Side-chain swaps in a minibinder against a Herbaspirillum AAA family ATPase

The target, an AAA family ATPase from Herbaspirillum (possibly a single domain of it): MSRFFLLHESFRLLIADNVLPILAGRLISTLLAELKWRGFAVVEEPGRRVVAAEMRSGGMALPWIDMVAFVHRVIRLALDDLNAAQASLGPVFFDRGLVDALSALASLTKEKPDEIWVNNACTYHRCAFMIPPWPEIYVQDSERRHDFKQALSEYNRLIGAYPAYGYDLRTVPKLPVSQRADFILDQLNGLSQ

The starting design, a 63-residue minibinder: MSIKDTPKAKEVAKKVAKELLEEYGEDFKKAMGSPDEDGMIEYVLNHFEKSPELYEKFEKLYS

Modelled complex:
Amino acid sequence: MSRFFLLHESFRLLIADNVLPILAGRLISTLLAELKWRGFAVVEEPGRRVVAAEMRSGGMALPWIDMVAFVHRVIRLALDDLNAAQASLGPVFFDRGLVDALSALASLTKEKPDEIWVNNACTYHRCAFMIPPWPEIYVQDSERRHDFKQALSEYNRLIGAYPAYGYDLRTVPKLPVSQRADFILDQLNGLSQ
Amino acid sequence: MSIKDTPKAKEVAKKVAKELLEEYGEDFKKAMGSPDEDGMIEYVLNHFEKSPELYEKFEKLYS
Repeated sequence: MSRFFLLHESFRLLIADNVLPILAGRLISTLLAELKWRGFAVVEEPGRRVVAAEMRSGGMALPWIDMVAFVHRVIRLALDDLNAAQASLGPVFFDRGLVDALSALASLTKEKPDEIWVNNACTYHRCAFMIPPWPEIYVQDSERRHDFKQALSEYNRLIGAYPAYGYDLRTVPKLPVSQRADFILDQLNGLSQ
Repeated sequence: MSIKDTPKAKEVAKKVAKELLEEYGEDFKKAMGSPDEDGMIEYVLNHFEKSPELYEKFEKLYS
């Protein structure tokens, strides 16, 4: 994978957002839309795509039915996404990926992950951009406060998991979406020098 | 009497459907082609029928 880029790195944005039972954050989706509008290749988070496919097919690999089966499907889709990104000439921003899925699997089961999964999880760009959960998104009622606690717990797990796969974490500051995109691009431009 | 027809299962399915619509409403629209609450309730009831363990899980959660 890294051999496709002579002194070039595929930029893969791994943003952890811990809104369970799905792994989608509104803050991440607006940031990806901004990066896409600026002309960058983006890969939407695989969990929602698995959910839509399972609902369409009547399948049981859904987070509220069988979380382990769901995570296995997420792993397969994330691998497909990573393989497809080899065709891109510039940076590709991923909304979550293999690290997130493997970390979730490790929290659910004691099974050793497939060596192919682990090896591929190490091939993203060395910088992972983290967006911690913002409490004001969750502060509408007591159920939303439980959602924040779950999101924070997942975020805290991922800040340990990413370095274990060799990634350098960069926290995205709490800014308007355009400025968050500026921050990410400035960080990546500094690394290419 | 199938599990789908019991009043308790319908009550539990309504609660599950409400949460699924809040979290997966756009995904449900894309997958099922109909975004109404009754469709999601029936979807949940069908899964309860396929998996009594799933029904038991949510009955305990919302009891």

The site combined a helical stretch of the target, bearing Arg48, Val51, Ala52, Met55 and Arg56, with a loop carrying Met60, Trp64 and Ile65. The binder's first helix lay along the helical stretch, while all three of its helices reached Trp64. The structures and binding effects described here were computed, and none was measured. Each candidate was built from the best design so far, called the template, and compared with it.

1. As a variant of the template, K57W was predicted to be a far weaker binder. Lys57, in the binder's third helix, had donated a hydrogen bond to the backbone of the target's Trp64. Tryptophan is bulky and lacks lysine's flexible, charged tip, so it probably could not make the same bond. The candidate had no reliable placement on the target.

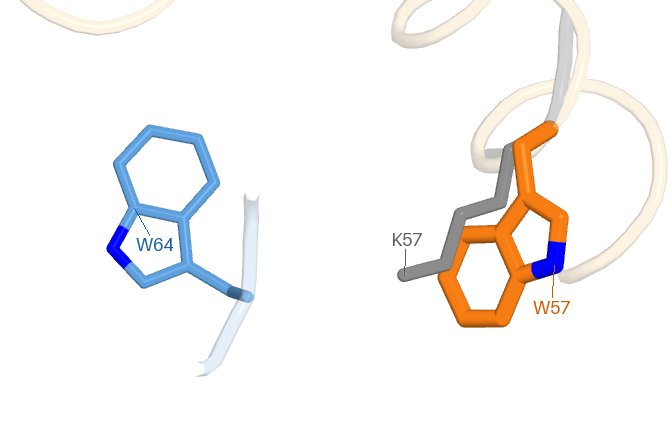
K57W overlaid on the template's pose near the target's Trp64, with the old side chain in gray, the new one in orange and target residues in blue. Throughout, dashed lines are the polar contacts of just the one model drawn; only those that persist from model to model count as bonds in the text.

2. Applied to this binder, D27G was predicted to be highly detrimental. Asp27, in the first helix, had formed a salt bridge with the target's Arg48 and rested against Val51. Glycine offers neither charge nor a side chain, and it tends to loosen helices. Any of these could explain why no convincing complex emerged.

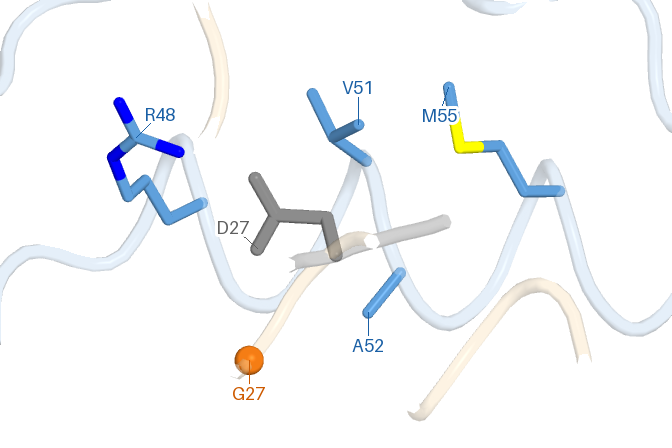
D27G overlaid on the template's pose, with the target's Arg48, Val51, Ala52 and Met55.

3. With K50V, predicted affinity fell sharply. Lys50, in the binder's second helix, had only grazed the target's Gly58 and Met60, yet the variant's binding position was uncertain. Valine's branched side chain is a poor fit for helices, which may have mattered, but such light contacts do not explain so large a loss.

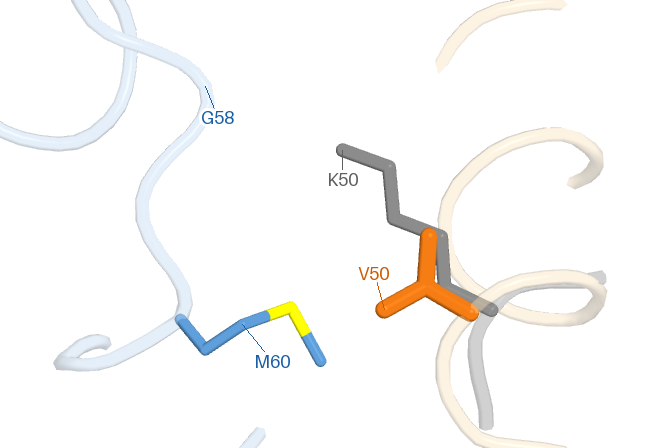
K50V overlaid on the template's pose, beside the target's Gly58 and Met60.

4. By the model's reckoning, A31N+S51A was a weaker binder than the template. The binder's Ala31, in the first helix, had nestled against the target's Ala52, Met55 and Arg56, while its loop residue Ser51 just brushed Met60. A larger, polar asparagine may have suited that snug spot poorly. Without a dependable model of the complex or either swap alone, the blame could not be divided.

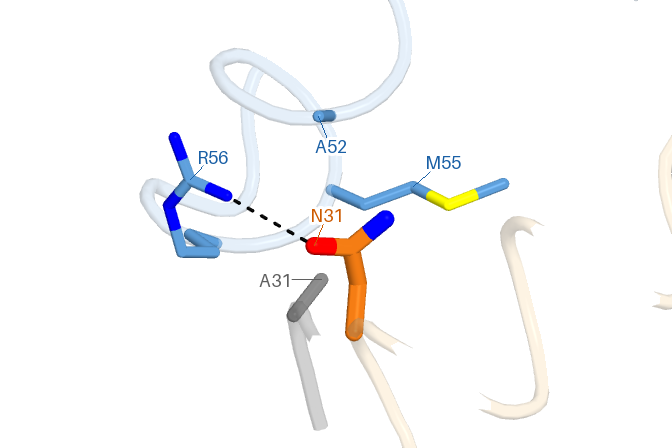
A31N beside the target's Ala52, Met55 and Arg56.

5. Y24M+F58Y gave a much weaker predicted binder. The binder's Tyr24, in the first helix, had spanned the target's Val51, Met55 and Trp64, and Phe58, in the third, also leaned on Trp64. One swap traded a broad ring for a flexible chain, and the other added a hydroxyl at a greasy contact. Either might have disturbed the packing around Trp64, and the candidate found no clear place to sit.

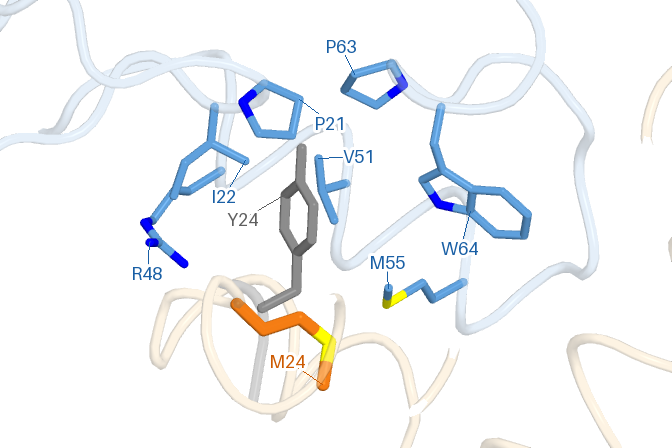
Y24M overlaid on the template's pose, with target residues including Val51, Met55 and Trp64.

6. L20W+A31V was predicted to be very damaging to binding. In the binder's first helix, Leu20 had touched the target's Trp64, and Ala31 had sat close against Ala52, Met55 and Arg56. Both swaps added bulk where the surfaces already met, so crowding was a plausible cause. No trustworthy docking resulted, and neither swap could be singled out.

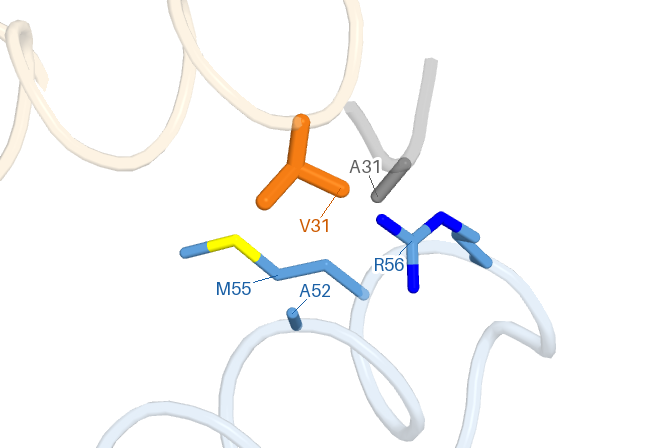
A31V next to the target's Ala52, Met55 and Arg56.

7. As a result of D27M, expected affinity dropped steeply, and the complex could not be modelled with confidence. Methionine favors helices and could in principle cover the target's Val51, but it cannot form Asp27's salt bridge to Arg48. Taken with the glycine result, this pointed to the missing charge more than to helix stability.

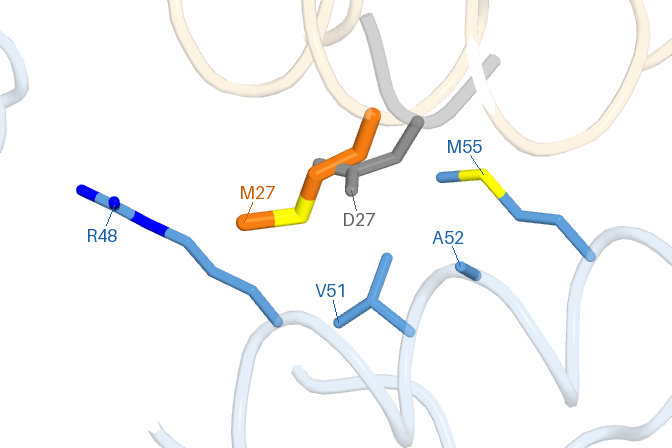
D27M with the target's Arg48, Val51, Ala52 and Met55.

8. The model rated M32F+E56R a stronger binder than the template. In the binder's first helix, Met32 had scarcely reached the target's Met55, whereas Phe32 lay against it, as aromatic rings often do with methionine. Binder position 56, in the third helix, made no lasting target contact with either side chain. The binder's Asp27 also packed more closely with Arg48, while Ala31 lost touch with Ala52. The new ring was the likelier contributor, although the swaps were not tried separately. Both were carried forward in the new template.

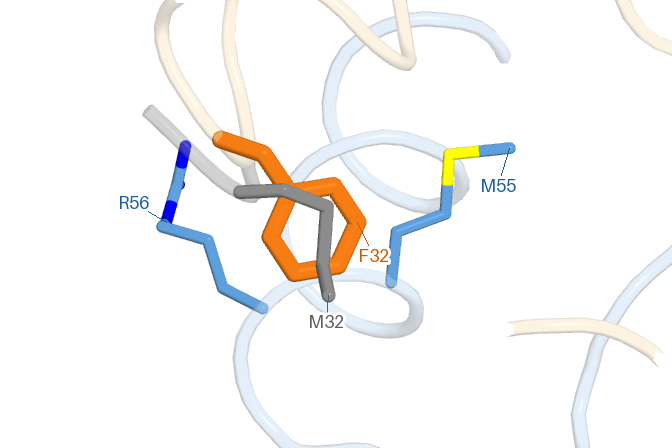
M32F beside the target's Met55 and Arg56.

9. As a variant of that template, H47L was a stronger predicted binder. His47, in the binder's second helix, had contacted the target's Met60 and Ile65, and leucine kept only Ile65. The binder shifted, restoring Ala31's contact with Ala52 and giving up Asp27's extra packing against Arg48. A purely nonpolar side chain may have suited this greasy loop better, though the repositioning could also have helped. Leu47 was kept.

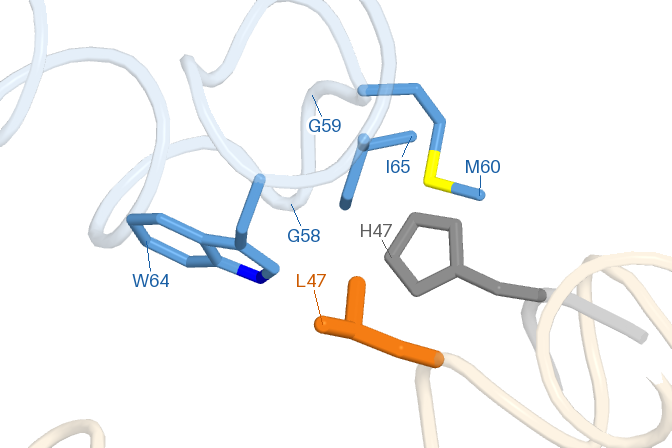
H47L near the target's loop, including Met60, Trp64 and Ile65.

10. P35R was predicted to be beneficial for binding. Neither proline nor arginine at this binder loop position held a steady contact with the target. The only new interaction put the binder's Glu22 near the target's Glu143, a like-charge pairing that would not normally help. The contacts therefore did not explain the gain, which might have come from loop flexibility or overall charge. Arg35 joined the template.

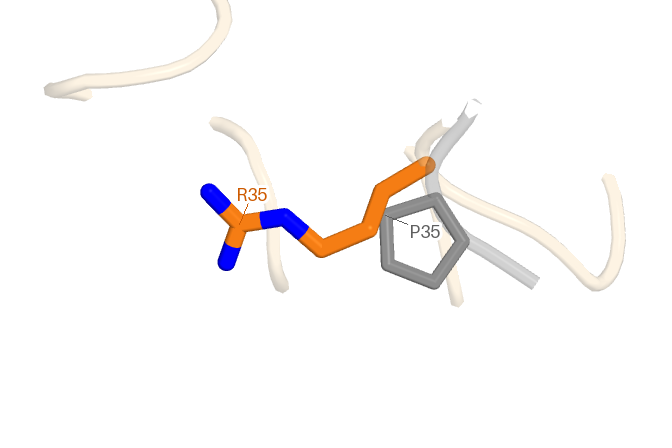
P35R in the binder's loop, with no target residue close enough to be drawn.

11. With A31Y, computed affinity decreased greatly. Tyrosine kept alanine's contact with the target's Ala52 and made a backbone hydrogen bond with Arg56, but it no longer packed against Met55 or Arg56. The binder moved, its Asp27 came away from Val51, and its Glu22 left Glu143. The ring was probably too large for the space, at a cost the new bond could not repay.

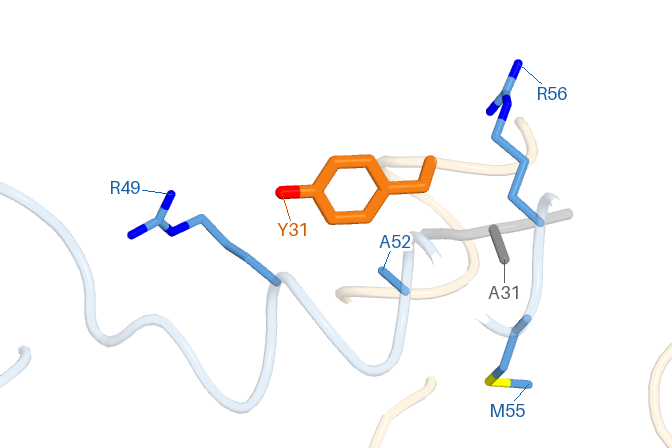
A31Y with the target's Arg49, Ala52, Met55 and Arg56.

12. By the model's reckoning, the L20Y variant bound more weakly than the template. Tyrosine still met the target's Trp64, as leucine had, but the backbone hydrogen bond between the binder's Glu23 and the target's Arg48 disappeared. The larger side chain may have nudged this part of the first helix. That would also fit the earlier loss with the pair containing L20W.

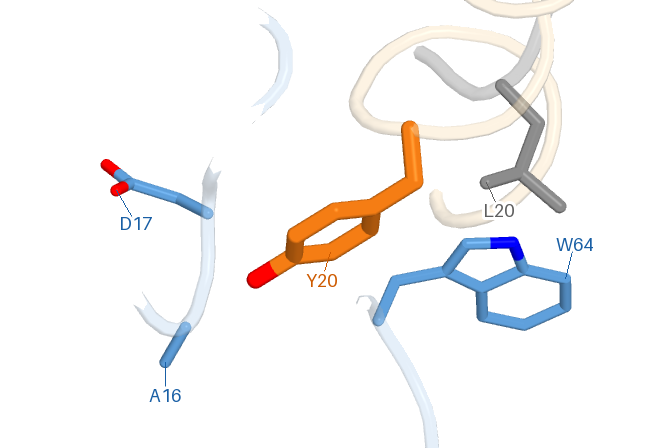
L20Y near the target's Ala16, Asp17 and Trp64.

13. D27W made a far weaker binder than the template in the prediction. Tryptophan spread across the target's Ala16, Arg48 and Val51, but the salt bridge was gone. The binder shifted, parting its Ala31 from Ala52 and its Glu22 from Glu143. As with glycine and methionine, losing the acid was the likely common cause, and broader nonpolar contact did not compensate.

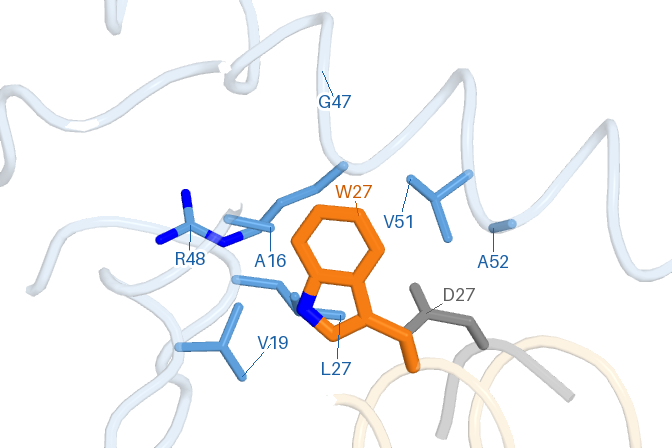
D27W among target residues including Ala16, Arg48, Val51 and Ala52.

14. Applied to the template, F32D was predicted to be severely detrimental. It replaced the binder's ring against the target's Met55 with a short, charged side chain, and no well-defined complex was found. Since methionine and phenylalanine had both been accommodated here, the position seemed to need a nonpolar residue.

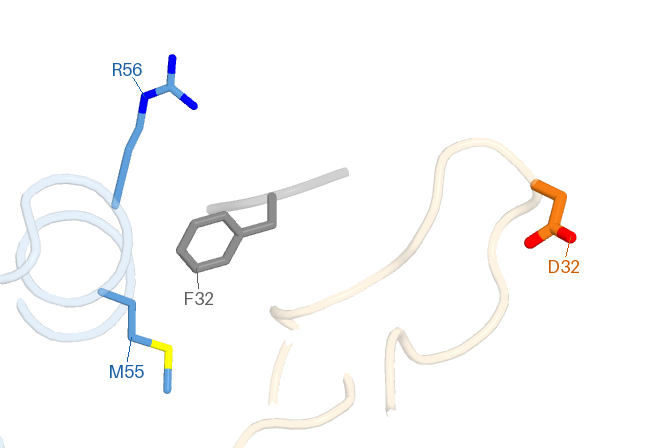
F32D overlaid on the template's pose, beside the target's Met55 and Arg56.

15. As a result of A31G, modelled affinity fell a long way. Without alanine's methyl group, this position lost the target's Ala52 and Met55 and only skimmed Arg56. The binder's Asp27 picked up Ala52 and its Met40 picked up Met55, while Glu19 replaced Glu22 as the acid near the target's Glu143. Those gains apparently could not offset an unfilled niche and a more flexible helix.

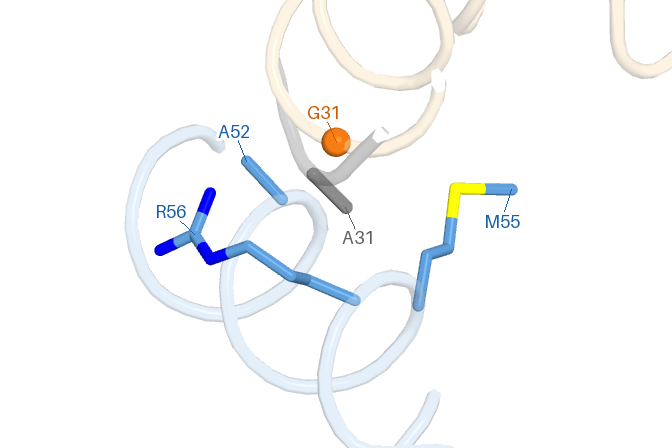
A31G facing the target's Ala52, Met55 and Arg56.

The best design overall was candidate 10, carrying M32F+P35R+H47L+E56R. It was predicted to bind far better than the starting design, with a confidently modelled interface.

Its sequence: MSIKDTPKAKEVAKKVAKELLEEYGEDFKKAFGSRDEDGMIEYVLNLFEKSPELYRKFEKLYS

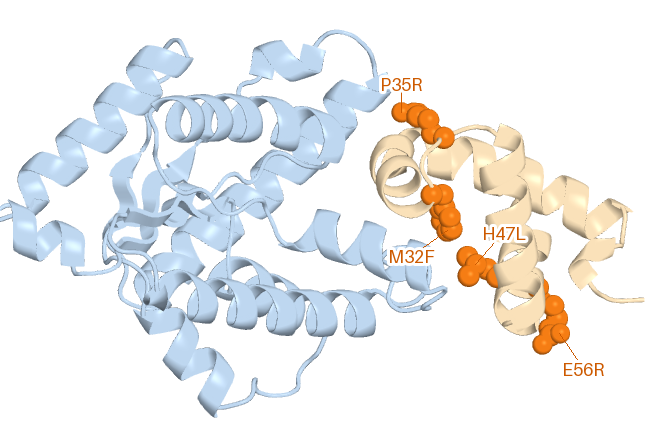
The final complex, with the target in pale blue, the binder in pale orange and side chains that differ from the start as orange spheres.

For this target, the predictions favor nonpolar and aromatic cover over Met55 and Trp64. In the final model, the binder's Phe28, Phe32 and Tyr43 met Met55, while Leu20, Tyr24, Tyr43, Leu47 and Phe58 gathered around Trp64, and Leu54 touched Ile65. They also favor aspartate at binder position 27, paired with the target's Arg48, and alanine at 31, where both smaller and larger residues fared worse. The lysines at binder positions 50 and 57 look worth keeping: Lys50 ended up hydrogen bonded to the backbone of the target's Gly58, and Lys57 began with a similar bond to Trp64, although the final model did not show it. The predictions argue against removing the acid at 27, putting an acid at 32, or placing bulky rings at 20 and 31, even when a larger side chain appears to add contact.